Biochemist: The target is a DUF3152 domain-containing protein from Micromonosporaceae, with this sequence: MPTTGTGAFTAAAAAGEVRGTAGRLHRYRVTVEDGTGQDPVEVAAIIDAVLGDPRGWTAGGRIRLQLVPGDAPADFTVLLATARTSEAICATGGLRTEGYSSCRLPGRVVLNLSRWLTAVPNYGATLDEYRQYLVNHEVGHQLGQGHEACPGRGQPAPVMQQQTYGLDGCVANAWPYIGGRRYSGRAVK

The starting minibinder is: MSTKYTLAELMKLAGAEYLEFLKERYEDGDLDPEEVRELADLYAEEGITPPLSDEEFAEYFGI

Co-folded model of the target and the binder:
């Protein structure tokens, strides 16, 4: 698993359907740092499936999302980057990820390759479930959502909980909507 | 067909929003005035945002 990269990115040529039924359309592209061994089209397909899931951010009827190809106009870019490159990008916004976590900067969702490939210790769910959480959490920030706390032991972690750093007694959860309703915790800084 | 981007190109796509992001973080107490100045100067030096005069900086950030 590479931890340093080229600083150059390839955008996926893939396009997706509009996800969601109402609200402002947010278009996004997916880019992957060169030399990571990750296929941008495959990564984009995973991200499109997560952001289009009926439990995802579009479930509230207030926003829509669409994967757009390469050079098409987009409202934000998702970057899958090595630990060193992601740390450098996040630091431009004063965010101290230490090469471990992912981040969101205006118009950019930065996914840390190490987390994308290995999740975190003791997550208690599959790698696929961690990736779902990671995508929804960072896109949630792009959509204006702040961090939230675990509401109690044994309950689902809010998607906006910093689950990369631990579950605080909650169980892993990737979704902002559960049972058709927005699932939230108490806002924290 | 695959579109390639350098990191510098990707950073410029959100340039104007960076100053607003810094302002929000300053107002939330996540950054102090010196850190805000250093990052704003870095953004200008890297071509992410246009440079701000001392007066523009003070007015924009309320410092």
């Amino acid at each position: 698993m590479p931890t340093t990269g080229t600083g150059a990115f390839t955008a996926a040529a893939a396009a997706g359907e509009v996800r969601g039924t109402a609200g402002r359309l947010h278009r996004y592209r997916v880019t992957v740092e060169d030399g990571t061994g990750q296929d941008p089209v495959e990564v984009a397909a995973i991200i499109d499936a997560v952001l289009g899931d009926p439990r995802g951010w579009t479930a509230g009827g207030r926003i829509r999302l669409q994967l757009v190809p390469g050079d098409a106009p987009a409202d934000f870019t998702v970057l899958l980057a090595t630990a060193r490159t992601s740390e450098a990008i996040c630091a431009t916004g004063g965010l101290r990820t230490e090469g471990y976590s992912s981040c969101r900067l205006p118009g950019r969702v930065v996914l840390n390759l190490s987390r994308w490939l290995t999740a975190v210790p003791n997550y208690g769910a599959t790698l696929d479930e961690y990736r779902q959480y990671l995508v929804n959490h960072e896109v949630g920030h792009q959509l204006g959502q702040g961090h939230e706390a675990c509401p109690g032991r044994g309950q689902p972690a809010p998607v906006m909980q910093q689950q990369t750093y631990g579950l605080d007694g909650c169980v892993a959860n990737a979704w902002p909507y559960i049972g058709g309703r927005r699932y939230s915790g108490r806002a924290v800084k | 067909m695959s579109t390639k981007y350098t990191l510098a190109e990707l950073m410029k796509l959100a340039g104007a929003e960076y100053l607003e992001f810094l302002k929000e973080r300053y107002e939330d107490g996540d950054l102090d005035p010196e850190e805000v100045r250093e990052l704003a100067d870095l953004y200008a030096e890297e071509g992410i945002t246009p440079p701000l005069s001392d007066e523009e900086f003070a007015e924009y950030f309320g410092i």

All structures and binding outcomes here are computed rather than measured.

What does L39T/Y43P do to the binder?

Structural biologist: Predicted affinity stays about level. Both positions lie in the binder's second helix, where threonine is less hydrophobic than leucine and proline tends to break the helix. Neither sequence can be placed reliably on the target, so there are no contacts to compare. The starting design remains the parent sequence.

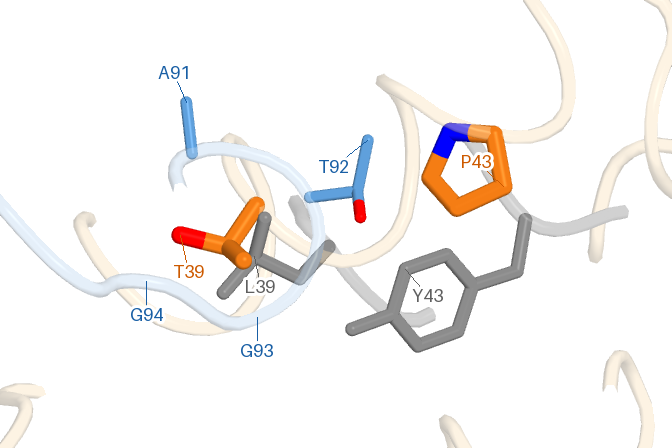
Binder changes L39T/Y43P near target residues A91, T92, G93 and G94, with old side chains gray, new ones orange and target residues blue. Dashes in these pictures mark polar contacts in a single prediction; the text follows the consensus of the predictions, so the two can differ.

Biochemist: What about E17D, in the first helix?

Structural biologist: By the model, it is about as likely to bind as the parent. Aspartate keeps the negative charge on a side chain one carbon shorter. The binder's placement is uncertain with either residue, and the change is set aside.

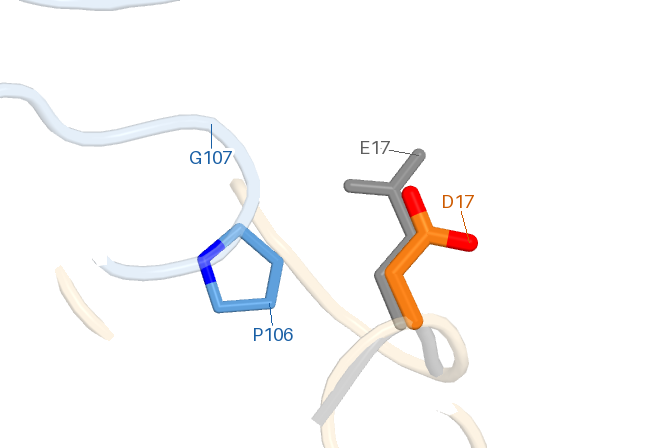
Binder change E17D with target residues P106 and G107.

Biochemist: And L10A, in the same helix?

Structural biologist: Predicted affinity falls. Alanine removes most of a hydrophobic side chain, which could matter for folding or for binding. Without a dependable placement for either version, contacts cannot tell us which. L10 stays.

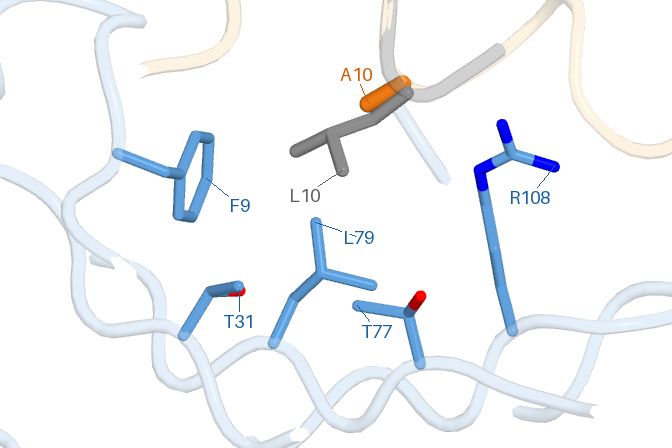
Binder change L10A with target residues F9, T31, T77, L79 and R108.

Biochemist: How does D28S fare?

Structural biologist: It makes little difference to predicted affinity. A negative charge in the first helix gives way to a small hydroxyl group, but how the binder meets the target is still unresolved. The parent keeps D28.

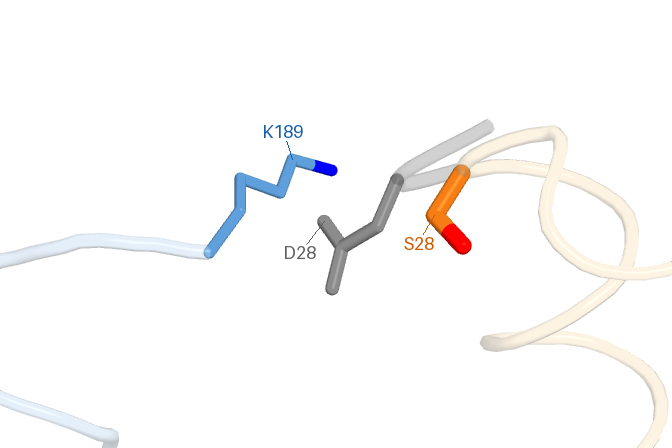
Binder change D28S with target residue K189.

Biochemist: Suppose S2K is combined with E17D?

Structural biologist: That design is more likely to bind, by the model, and it takes up a defined position. K2, in the binder's opening loop, hydrogen bonds through its backbone to target D71, while D17 makes no consistent contact. Since E17D alone was neutral, I infer that S2K matters, by itself or in combination. Lysine may suit the nearby acidic residue, though a backbone bond does not show that its charge is responsible. S2K/E17D becomes the parent sequence.

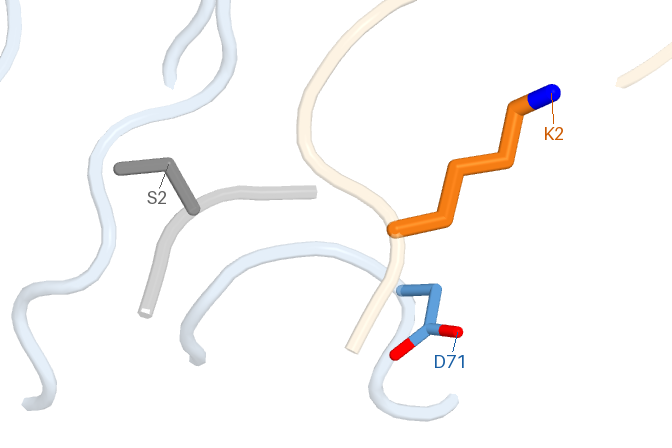
Binder change S2K with target residue D71, shown with the two binders superimposed.

Biochemist: What happens with L39M/Y43E?

Structural biologist: Predicted affinity drops. In the parent, binder L39 and Y43 both rest against target T92, and Y43 also hydrogen bonds to its backbone. With methionine and glutamate, the binder no longer settles into a clear position. Replacing an aromatic ring with a charge may disrupt that patch, but the two changes cannot be separated. Neither is kept.

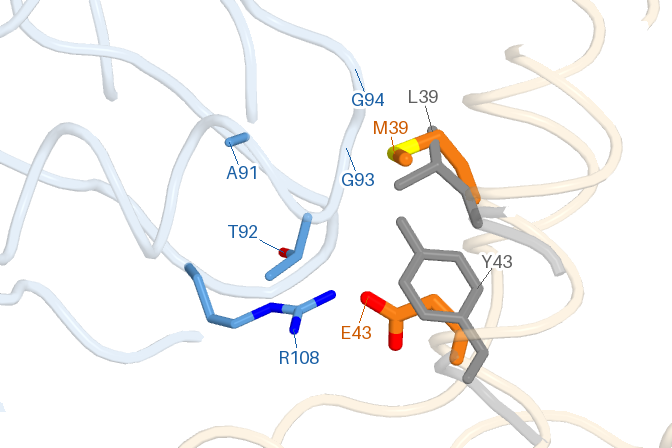
Binder changes L39M/Y43E with target residues A91, T92, G93, G94 and R108.

Biochemist: And M1H, at the binder's N-terminus?

Structural biologist: The model makes it less likely to bind. M1 lies against target D71, whereas with histidine the whole placement becomes uncertain. A flexible, nonpolar chain may fit there more easily than a polar ring. M1 is retained.

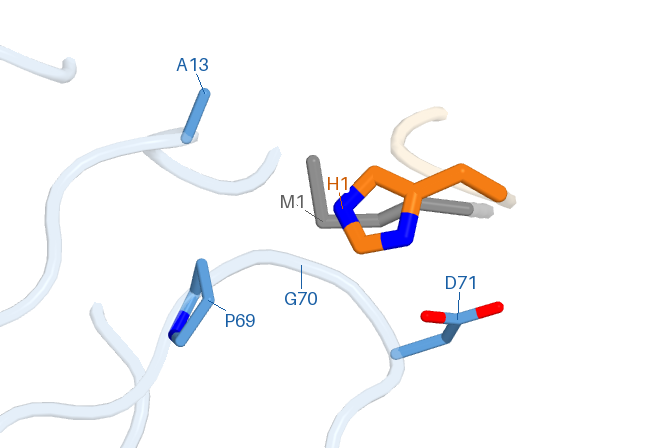
Binder change M1H with target residues A13, P69, G70 and D71.

Biochemist: What does L7A do in the first helix?

Structural biologist: Predicted affinity rises sharply. Like leucine, alanine touches target I89 and forms a backbone-to-backbone hydrogen bond with target G7. The differences lie elsewhere. Binder L10 gains contact with target T31, binder A14 meets target R108, and the backbone of binder D28 bonds to target K189. Meanwhile, binder Y5 loses its bond to the backbone of target G70, and binder M11 and Y18 leave target T92 and L105, respectively. The smaller side chain probably lets the helix seat differently. L7A joins the parent sequence.

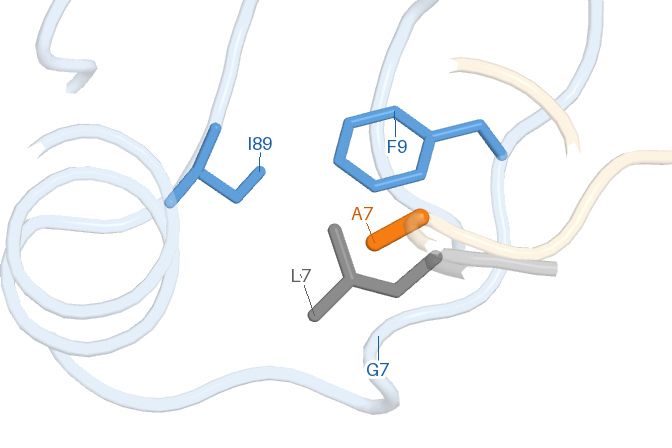
Binder change L7A with target residues G7, F9 and I89.

Biochemist: How about Y5F/A14V?

Structural biologist: Predicted affinity is essentially unchanged. Position 5, in the binder's short strand, keeps its backbone pairing with target F9 and its contact with target A11, and phenylalanine also reaches target D71. In the first helix, A14 touches target G107 and R108, while valine meets target D75 and F76 instead. The tyrosine hydroxyl seems dispensable, although the two changes could offset each other. The parent stays as it is.

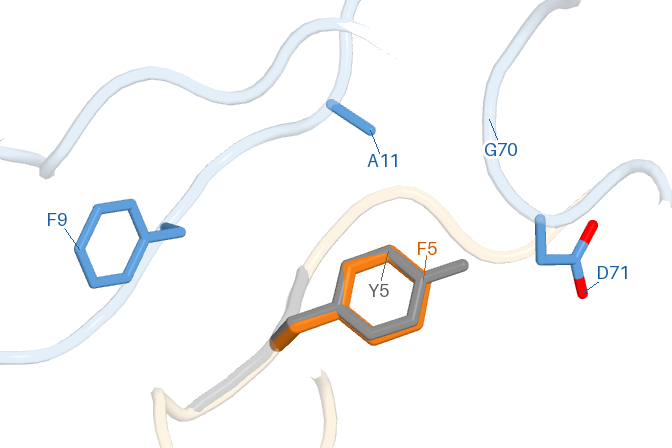
Binder change Y5F with target residues F9, A11, G70 and D71.

Biochemist: What comes of F21R?

Structural biologist: It is far less likely to bind, by the model. F21, in the first helix, nestles against target G93, L105 and P106, a largely nonpolar patch. With arginine, no trustworthy arrangement emerges. A positive charge is presumably a poor substitute for the ring there, particularly beside target R104. F21 stays.

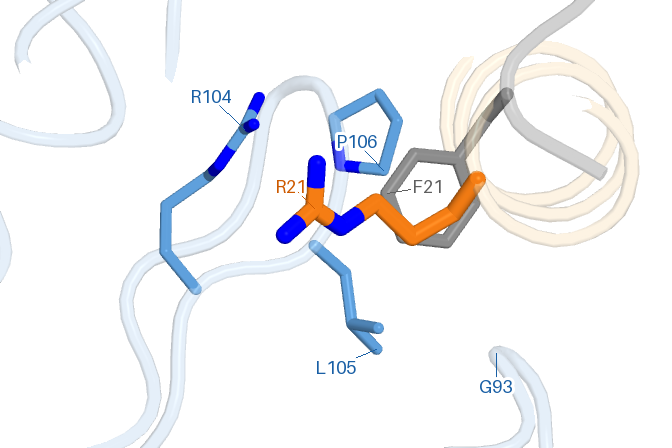
Binder change F21R with target residues G93, R104, L105 and P106, shown with the two binders superimposed.

Biochemist: And M11I, which swaps one hydrophobic residue for another?

Structural biologist: Predicted affinity falls steeply. Binder M11 lies against target R108, and with isoleucine the binder loses its defined position. Methionine is slender and flexible, while isoleucine branches close to the helix backbone, so shape probably matters beyond hydrophobicity. The parent keeps methionine.

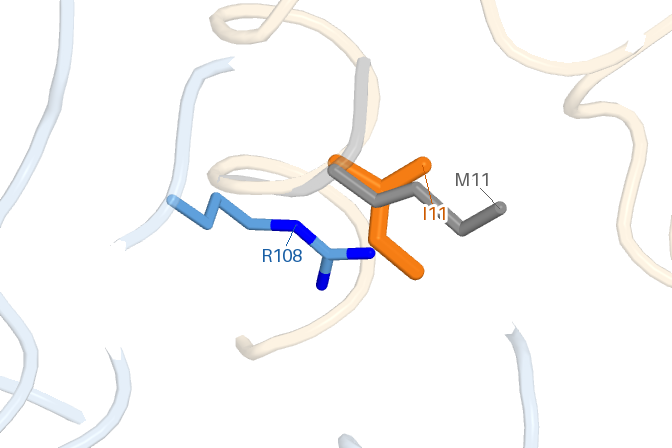
Binder change M11I with target residue R108.

Biochemist: What if the strand carries Y5L?

Structural biologist: There is a large fall in predicted affinity. Leucine preserves the backbone bond with target F9 but loses tyrosine's contact with target A11, and binder A16 comes away from target P106. Since phenylalanine was tolerated alongside A14V, I infer that this position prefers an aromatic ring. Y5 remains.

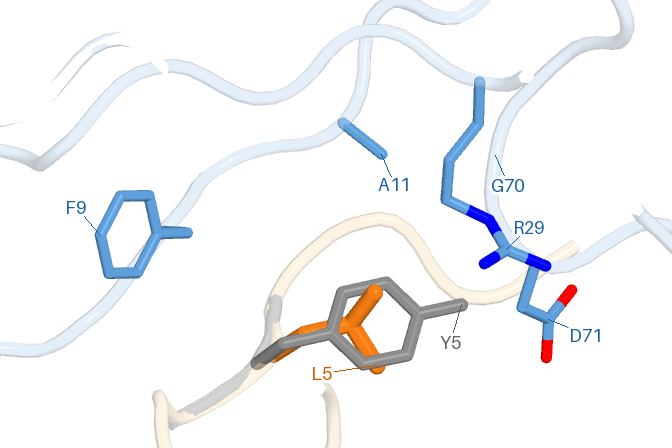
Binder change Y5L with target residues F9, A11, R29, G70 and D71.

Biochemist: How does M1N/L10S turn out?

Structural biologist: By the model, binding becomes much less likely. Binder M1 sits against target P69 and G70, whereas asparagine only grazes target D71, and binder K2 loses its backbone pairing with that residue. Binder L10 fills a patch formed by target F9, T31 and L79, which serine abandons for a hydrogen bond to target R108. Both changes give up nonpolar contact, and the earlier results with M1H and L10A suggest that either could contribute. Neither is carried forward.

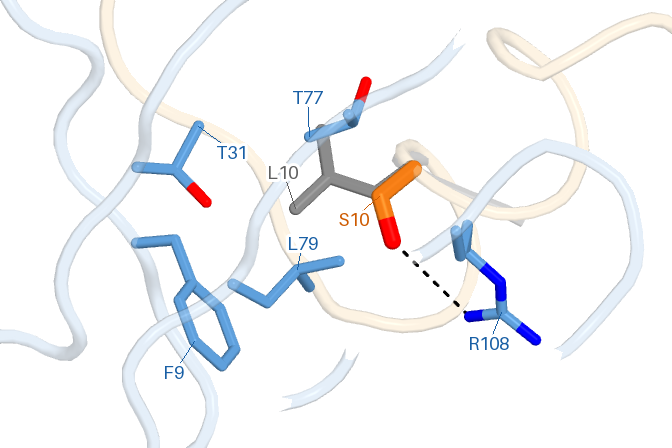
Binder change L10S with target residues F9, T31, T77, L79 and R108.

Biochemist: What about A7L/G15N, both in the first helix?

Structural biologist: Predicted affinity goes down. Leucine still touches target I89, but the backbone bond from position 7 to target G7 is gone. Binder L10 loses target T31, and binder Y5 regains its bond to target G70, reversing two shifts seen with L7A. Neither glycine nor asparagine at position 15 holds a steady contact. This fits a preference for a small residue at 7, though G15N may also contribute. The parent is unchanged.

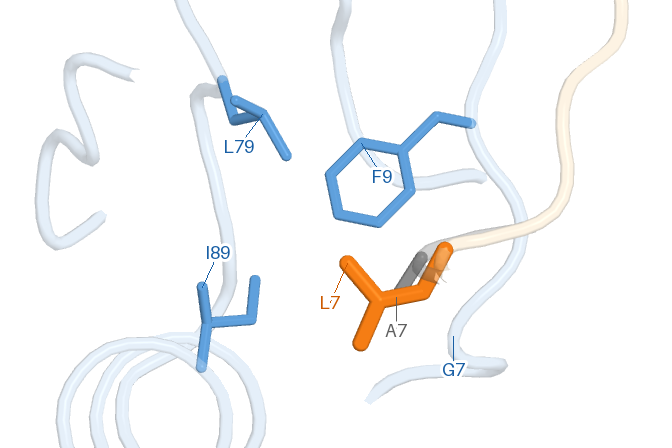
Binder change A7L with target residues G7, F9, L79 and I89.

Biochemist: And V36T, in the second helix?

Structural biologist: Predicted affinity climbs substantially. Neither valine nor the similarly shaped, more polar threonine makes a lasting target contact, yet the binder shifts. Its A7 moves from target I89 to F9, its L10 gains target T77, and its M11 picks up target I89. Binder Y5 and A14 lose contact with target A11 and G107, respectively. The effect appears indirect, and the contacts do not explain why threonine causes it. V36T is kept.

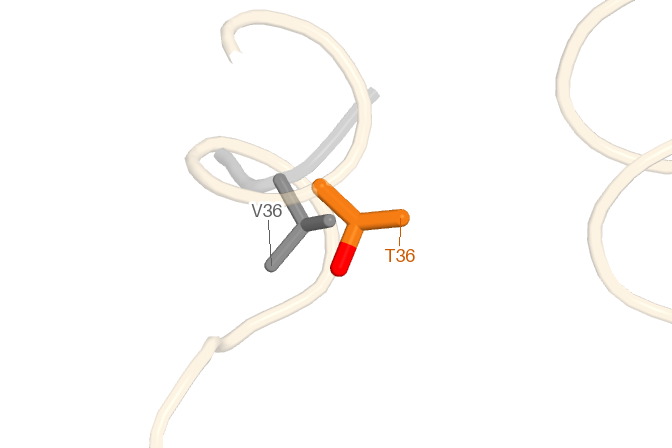
Binder change V36T with the two binders superimposed and no target residue near enough to draw.

Biochemist: Which design is best overall?

Structural biologist: The one carrying S2K/L7A/E17D/V36T. Its predicted affinity is far above that of the start, and its interface is modelled with confidence. Its sequence is: MKTKYTAAELMKLAGADYLEFLKERYEDGDLDPEETRELADLYAEEGITPPLSDEEFAEYFGI

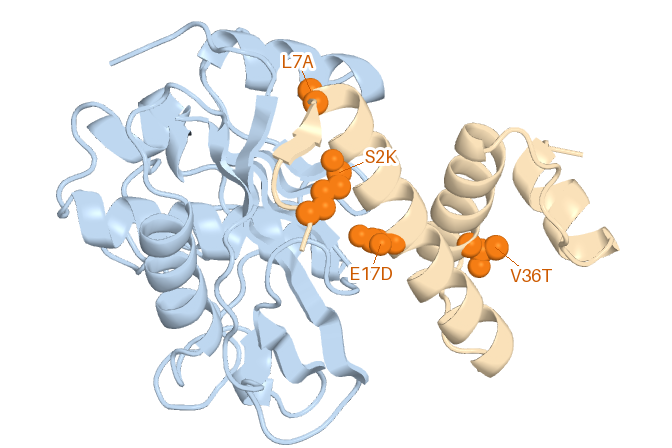
The whole final complex, with the target pale blue, the binder pale orange and the side chains that differ from the start as orange spheres.

Biochemist: What does this target want from a binder?

Structural biologist: The predictions favor an extended N-terminus held by backbone hydrogen bonds, with binder K2, T3, Y5 and A7 pairing with target D71, A11, F9 and G7, respectively. They prefer methionine at position 1, against target A13, P69 and G70, an aromatic ring at 5 and a small side chain at 7.

The first helix supplies the main nonpolar contacts. Binder L10 covers target F9, T31, T77 and L79, and the unbranched M11 lies against target I89 and R108. Binder F21 now rests on target R24, H26 and D75, while binder Y18 hydrogen bonds to target R104.

Acidic binder residues answer the target's arginines: D17 pairs with R29, D28 and D30 with R24, E38 with R104, and E45 with R108. These salt bridges appear in the final model, but their individual worth is untested. Away from the interface, threonine is favored over valine at 36.

The predictions argue against polar replacements for M1, leucine at 5 or 7, shrinking L10, isoleucine at 11, arginine at 21 and the L39M/Y43E pair.